Scientist: The target is the endolytic peptidoglycan transglycosylase RlpA from Ramlibacter cellulosilyticus, possibly just one domain of it.

Target sequence: MFMAFAAAQPLPDASTEQAQQVPSELGRGKATWYGAKFHGRRTSSGERFDMHAFTAAHETLPFGTLVRVRNPANGREVVVRINDRAPRLRDRIIDLSRAAASALGFVKAGQAQVVLVER

Starting minibinder, 87 residues: QEEEEDEDYDYDYEEDDFKNIPRYLRNLQYDAEQFLRILLQMMEDGDDEDVEDALDHFRDMTKYIRKQARKFAAAAEEEEEEEEEEQ

Here is the predicted structure of the unmutated complex.
């Protein structure tokens, strides 16, 4: 006789979760890239920079963090691994390997506006 | 011309690099899979210039992998020779 009918209670409205499925956006801003002149040199993490790998330099993200970099201009994305440090310069938020910039289609332009999303 | 910036002229594996070979290979596999997916997107989009740039990058990536694999194989052969001499 003590059957508690939780189903008889209306659930709290689902509208309170407007941020529940928001992409975990880490930031928006300018990406640049670096390449051959740094190839083989040690990054801040101690790992050697490989311009052919999908890696990136960031001001504060922990080394080893995987970041999805989205280029809204062409709809391309690549996941990069943070292995280096770069200071924030105005609106530049990330400095990508040449391979990552090529995948995102901005090597010739030298820069692109990107969205960083948690992997 | 490229020999000044060619990684195999200045860049050698160190002992720490060798200890992390499985992780290096997994990272490389992940990068290659992403690259191929993105290449397909470029081809579907008809971006011929981007495709050519991506193919040049892929060719350079395979050249680099080949060099690293040869350095790894050479190191393994030296270890085998040392073991045979101890017999």
């Amino acid at each position: 006789m003590f059957m508690a009918f939780a189903a008889a209670q209306p659930l709290p409205d689902a509208s309170t979760e407007q941020a529940q499925q928001v992409p975990s956006e880490l930031g928006r801003g300018k990406a640049t890239w670096y390449g051959a002149k740094f190839h083989g040199r040690r990054t801040s993490s101690g790992e050697r920079f490989d311009m052919h790998a999908f890696t990136a330099a960031h001001e504060t993200l922990p080394f080893g963090t995987l970041v999805r970099v989205r280029n809204p201009a062409n709809g391309r994305e690549v996941v990069v691994r943070i292995n280096d440090r770069a200071p924030r310069l105005r609106d530049r938020i990330i400095d990508l390997s040449r391979a990552a910039a090529s995948a995102l289609g901005f090597v010739k332009a030298g820069q692109a506006q990107v969205v960083l999303v948690e992997r | 011309q490229e020999e000044e910036e060619d990684e195999d002229y200045d860049y050698d594996y160190e002992e720490d690099d060798f200890k992390n070979i499985p992780r290096y290979l997994r990272n490389l596999q992940y990068d290659a899979e992403q690259f191929l997916r993105i290449l397909l997107q470029m081809m579907e989009d008809g971006d011929d210039e981007d495709v050519e740039d991506a193919l040049d990058h892929f060719r350079d990536m395979t050249k680099y992998i080949r060099k690293q694999a040869r350095k790894f194989a050479a190191a393994a052969e030296e270890e085998e020779e040392e073991e045979e001499e101890e017999q």

How does this design sit on the target?

Colleague: All the structures and binding effects here are computed predictions, not measurements. In binder helix 1, Asp31, Gln34 and Phe35 gather around target Phe54, while Ile38 and Met42 meet target Ala103. In helix 2, His57, Asp60, Met61 and Tyr64 surround target His52. Acidic binder residues pair with target Arg42, Arg48, Arg76, Arg98 and Lys108. This is our template until a variant beats it and takes its place.

Scientist: What happens with Asp17→Leu and Asp47→Glu in the binder's loops?

Colleague: They give a predicted loss. Asp17 forms a salt bridge with target Arg48, and Asp47 with target Arg76. Leucine removes a charge, while glutamate holds one farther out. The variant cannot be placed reliably, so either substitution could be responsible.

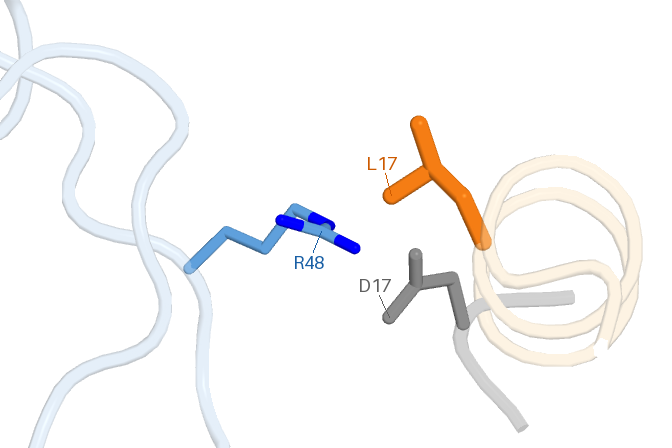
Asp17→Leu near target Arg48, with the old side chain gray, the new one orange and the target blue. Each close-up shows one of several predicted models, with close polar atoms joined by dashes; a bond that most other predictions lack is treated as absent in the text.

Scientist: And Glu14→Lys with Asp31→Glu?

Colleague: That variant comes out far behind in the prediction, with no dependable pose. Loop residue Glu14 pairs with target Arg42 and Arg48, which lysine would probably repel. Asp31 lies against target Ala53 and Phe54 and hydrogen-bonds to the latter's backbone, an arrangement a longer side chain might spoil.

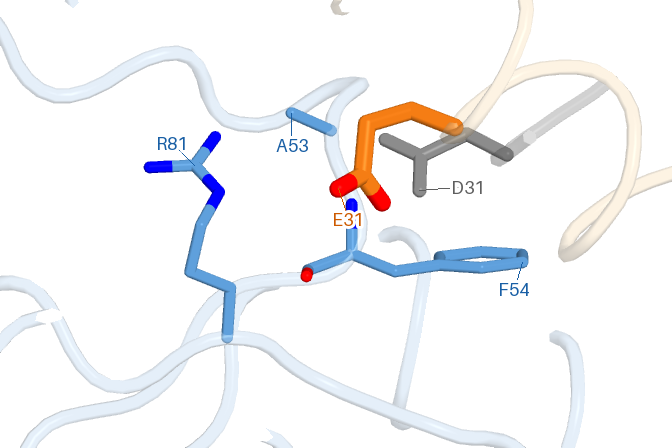
Asp31→Glu with target Ala53, Phe54 and Arg81, the variant overlaid on the earlier pose.

Scientist: How about Glu5→Asp and Asp60→Gln?

Colleague: The pair is a predicted loss. In the template, loop residue Glu5 only grazes target Lys37, while Asp60 rests against target His52. An acid may suit that histidine better than an amide, but the variant's placement is too uncertain to show it.

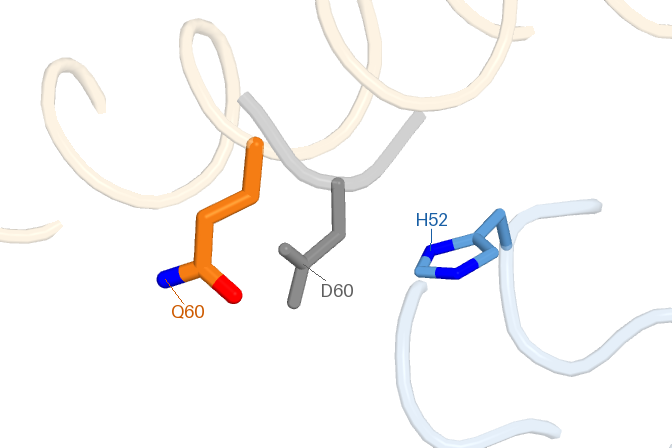
Asp60→Gln beside target His52.

Scientist: What does His57→Met do in helix 2?

Colleague: It brings a predicted gain and joins the template. Histidine contacts target His52 and Ala99, whereas methionine lies against target Arg98 and Ala99. Its flexible, nonpolar chain plausibly fits better over the alanine and the arginine's hydrocarbon stem. The gain comes even though binder Glu14 loses its bridge to target Arg42.

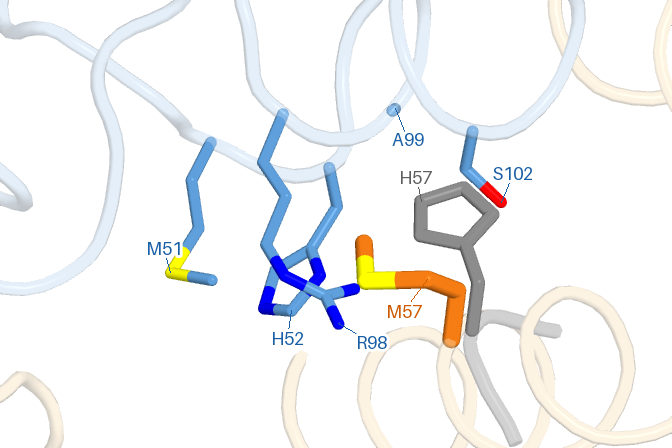
His57→Met among target Met51, His52, Arg98, Ala99 and Ser102.

Scientist: What about Ile38→Asn with Glu49→Ala?

Colleague: A large predicted loss follows, and no clear pose emerges. Ile38 nestles against target Val78 and Ala103, a nonpolar patch likely to suit asparagine poorly. Alanine also removes the salt bridge from Glu49, in helix 2, to target Lys108. The effects cannot be separated.

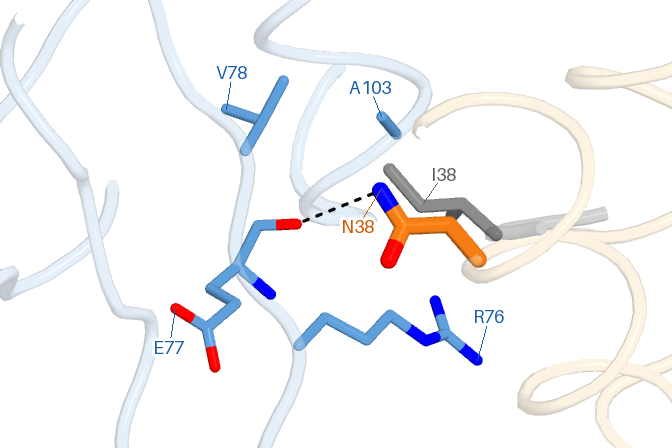
Ile38→Asn with target Arg76, Glu77, Val78 and Ala103.

Scientist: And Glu3→Ile with Asp50→Thr?

Colleague: They come out behind in the prediction. Loop position 3 has no lasting contact either way. In helix 2, Asp50 pairs with target Arg76, which neutral threonine hardly reaches. The binder shifts, making contacts with target Arg81 and between Met57 and target Ala103, but Met42 leaves that alanine, and the bridges from Asp45 to target Arg76 and Asp53 to target Arg98 break. The lost charge pairing may outweigh the new packing.

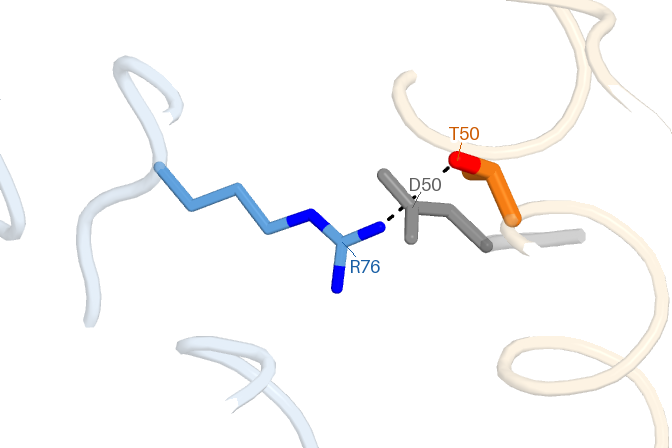
Asp50→Thr near target Arg76, the old binder overlaid on the new pose.

Scientist: How do Phe18→Leu and Asp31→Ala fare?

Colleague: They fall far behind in the prediction, leaving the pose unresolved. Phe18 sits in a loop without a regular target partner, so suspicion falls on Asp31, since alanine's side chain cannot hydrogen-bond to the target Phe54 backbone. Glutamate here also accompanies a large loss, though neither substitution appears alone.

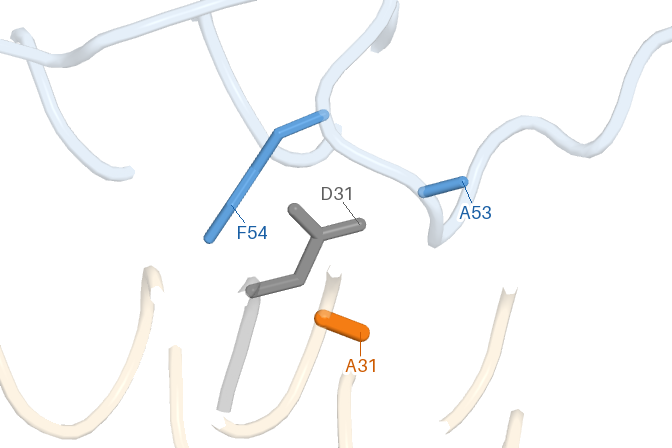
Asp31→Ala beside target Ala53 and Phe54.

Scientist: What about Phe58→Tyr in helix 2?

Colleague: It gives a large predicted gain and enters the template. Neither ring makes a persistent target contact. The binder repositions, with Tyr30 and Gln34 no longer packing against target Val79, nor Asp31 against target Ala53. The added hydroxyl might alter how the helices settle, but the contacts do not explain the gain.

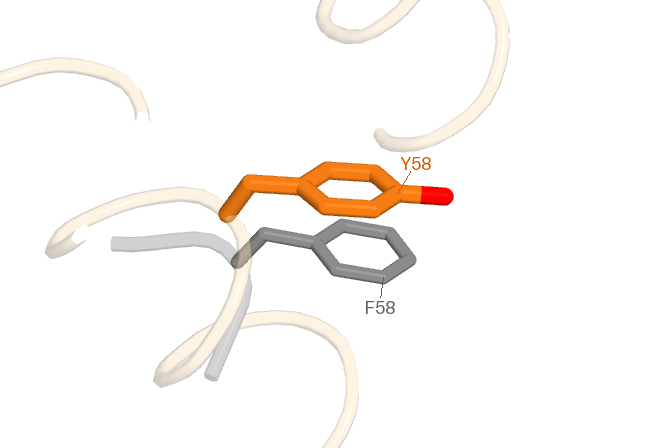
Phe58→Tyr, with no target residue near enough to draw.

Scientist: And Asp53→Met, in the same helix?

Colleague: That is a predicted loss. Aspartate bridges to target Arg98 and hydrogen-bonds to target Ser102, while methionine merely brushes target Val107 and Lys108. The pose moves, returning binder Asp31 to target Ala53 but taking Met57 off target Arg98. This position appears to need its acid.

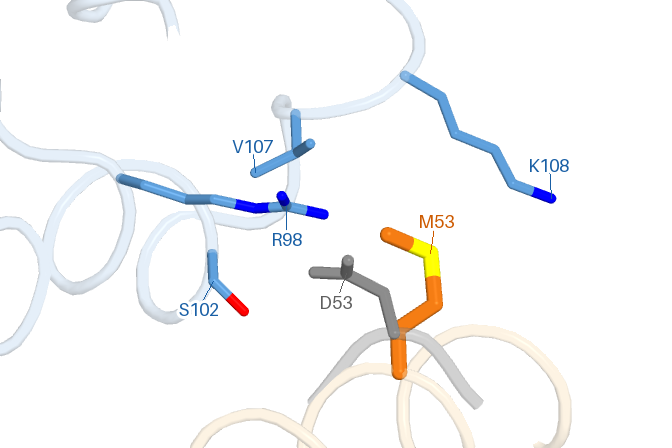
Asp53→Met with target Arg98, Ser102, Val107 and Lys108.

Scientist: What comes of Phe35→Leu with Met57→Phe?

Colleague: The variant comes out behind in the prediction. Phe35 spans target Phe54, Ser102 and Ala103, but leucine reaches only the alanine. Phe57 keeps methionine's partners, now target His52, Arg98, Ala99 and Ser102, and adds target Met51. Helix 1 gains packing at target His52 and Ala53, while Met42 loses target Ala103. Reduced coverage at position 35 is a plausible cause, though the rigid ring at 57 could contribute.

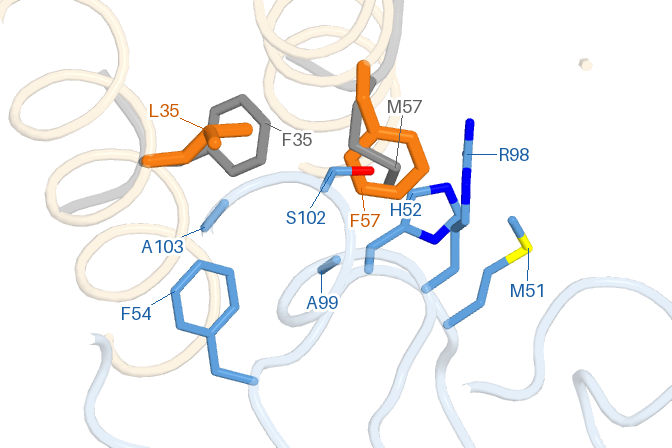
Met57→Phe and Phe35→Leu amid target His52, Phe54, Arg98, Ala99, Ser102 and Ala103.

Scientist: How about Tyr9→Trp and Met42→Gln?

Colleague: The predicted loss is large. Neither aromatic residue at loop position 9 engages the target consistently. Glutamine at 42 stays against target Arg76 but loses target Ala103, suggesting that this spot prefers a nonpolar chain. New loop contacts, Tyr11 with target Gly40 and Glu14 with target Arg48, do not compensate.

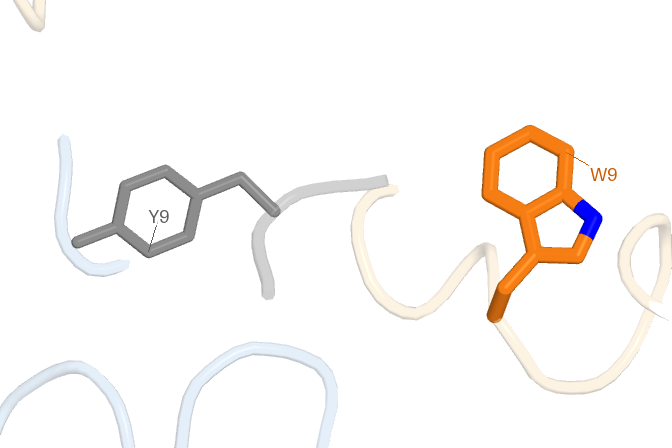
Tyr9→Trp, the old binder overlaid on the new pose, with no target residue near enough to draw.

Scientist: What does Gln34→Arg do?

Colleague: It puts the variant far behind in the prediction. Glutamine, in helix 1, lies against target Phe54 and hydrogen-bonds to the target Val79 backbone. Arginine loses that bond and only skims the ring as the binder shifts. Its length and charge probably fit poorly here.

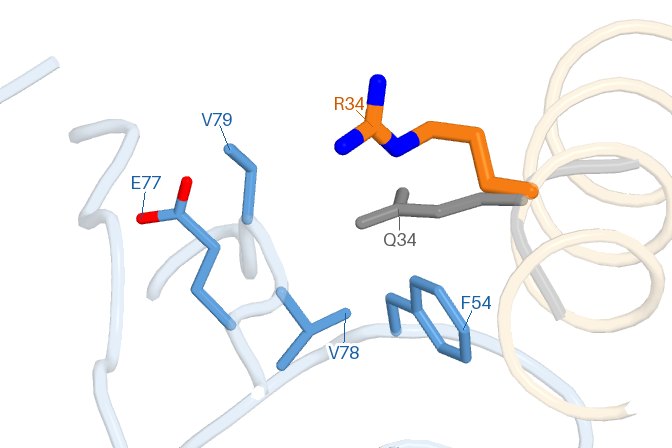
Gln34→Arg with target Phe54, Glu77, Val78 and Val79.

Scientist: And Asp53→Glu together with Asp60→Glu?

Colleague: They come out ahead in the prediction, and the template takes both. Glu53 preserves the bridge to target Arg98 and the bond to target Ser102 while also reaching target Val107, so extra length seems to add packing without sacrificing charge. Position 60 only grazes target His52 before and after. Binder Leu28 gains contact with that histidine, while Gln34 loses its backbone bond and Asp47 its bridge to target Arg76. The contacts point toward Glu53, but neither substitution is isolated.

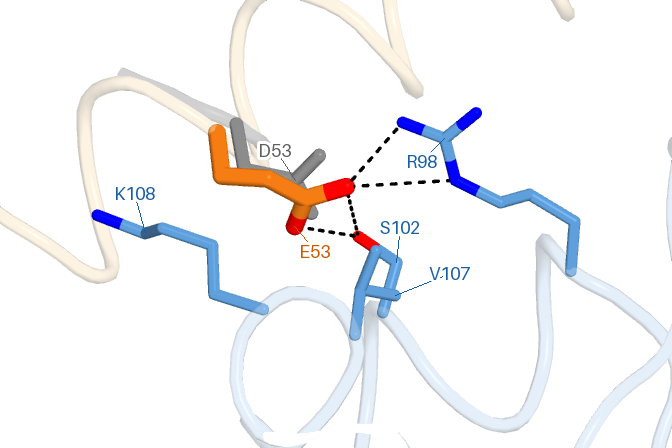
Asp53→Glu with target Arg98, Ser102, Val107 and Lys108.

Scientist: What about Arg26→Lys with Asp50→Gln?

Colleague: This is a predicted gain, and both carry forward. Position 26, in helix 1, has no stable target contact with either residue. In this template Asp50 no longer pairs with target Arg76 and scarcely meets target Gly105, so its charge may be dispensable. The longer glutamine settles against that glycine, the pose adjusts, and binder Asp47 regains target Arg76. Either substitution could drive the gain.

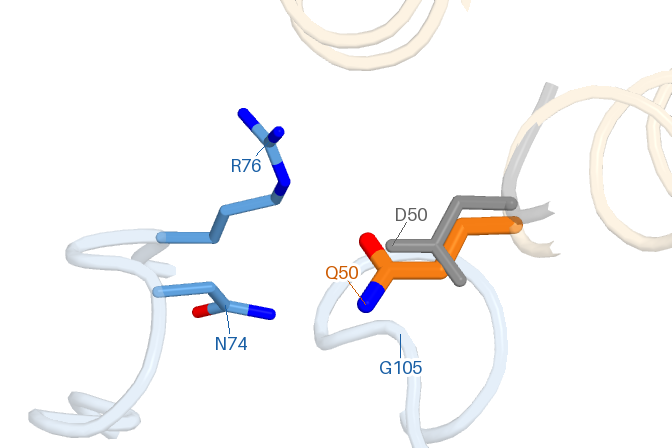
Asp50→Gln near target Asn74, Arg76 and Gly105.

Scientist: How do Asp16→Val and Met57→Tyr fare?

Colleague: They come out behind in the prediction. Loop position 16 has no regular partner either way. Tyrosine retains methionine's contacts and adds hydrogen bonds to target His52 and the target Met51 backbone. The binder moves, restoring Gln34's contacts with target Phe54 and Val79, but Met42, Gln50 and Glu53 lose their packing against target Ala103, Gly105 and Val107, respectively. Accommodating the ring may cost more than its bonds return.

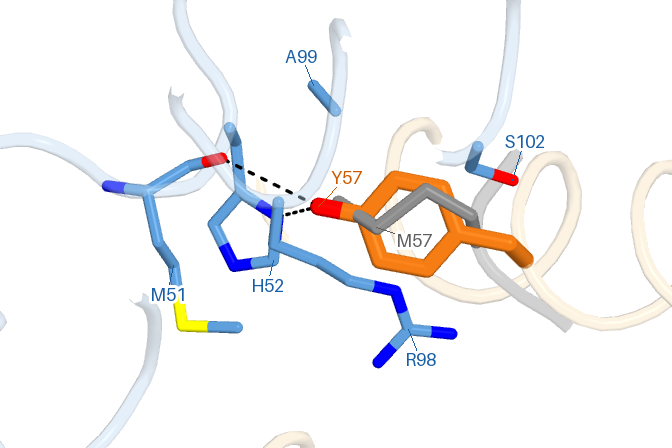
Met57→Tyr among target Met51, His52, Arg98, Ala99 and Ser102.

Scientist: And Phe35→Met with Met57→Ser?

Colleague: Together they give a large predicted loss. Met35 keeps target Phe54 and Ala103 but misses target Ser102. Ser57 hydrogen-bonds to that serine yet gives up methionine's broad packing. In the shifted pose, Gln34 regains target Phe54 and Val79, but Leu28 leaves target His52, and Glu53 and Glu60 lose hydrogen bonds to target Ser102 and His52, respectively. The smaller side chains probably leave too much surface uncovered.

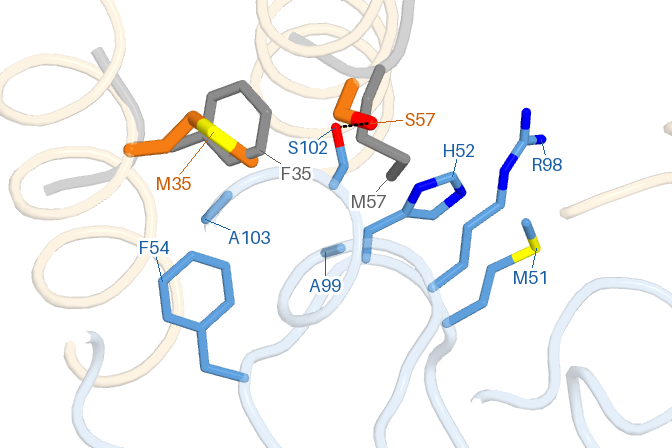
Phe35→Met and Met57→Ser amid target His52, Phe54, Arg98, Ala99, Ser102 and Ala103.

Scientist: Which design is best overall?

Colleague: The template carrying Arg26→Lys, Asp50→Gln, Asp53→Glu, His57→Met, Phe58→Tyr and Asp60→Glu. It comes out far ahead of the start in the prediction, with a confidently modelled interface.

Final sequence: QEEEEDEDYDYDYEEDDFKNIPRYLKNLQYDAEQFLRILLQMMEDGDDEQVEEALDMYREMTKYIRKQARKFAAAAEEEEEEEEEEQ

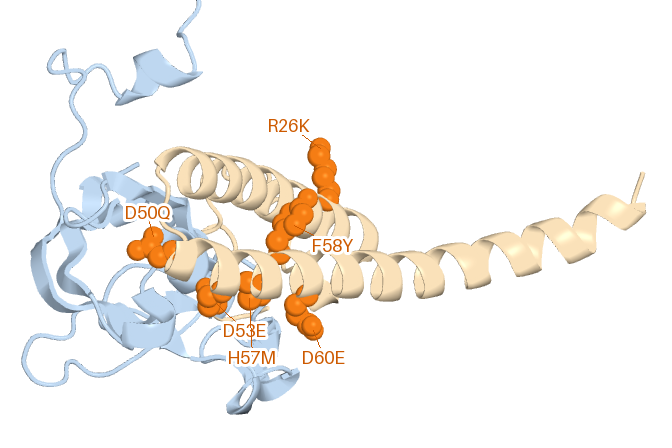
The final complex, with the target pale blue, the binder pale orange and the substituted side chains as orange spheres.

Scientist: So what does this target want from a binder?

Colleague: The predictions favor two helices presenting a nonpolar center. Binder Phe35, Ile38 and Met42 surround target Ala103, with the aromatic ring extending to target Phe54. Flexible Met57 and Met61 cover target His52 and Ala99, and Leu28 and Tyr64 flank the histidine.

Around that center, they favor polar side chains of suitable reach: Asp31 at the target Phe54 backbone, Glu53 at target Arg98 and Ser102, Glu60 at target His52, Gln50 at target Gly105, and Asp45 and Asp47 at target Arg76. They also strongly favor Tyr58, although it has no lasting target contact.

The clearest things to avoid are arginine at binder position 34 and methionine in place of the acid at 53. Paired substitutions argue, less directly, against replacing Asp31, shrinking Phe35, making 38 or 42 polar, or exchanging Met57 for an aromatic ring or serine. An added hydrogen bond is no assurance of a predicted gain when the surrounding packing is lost.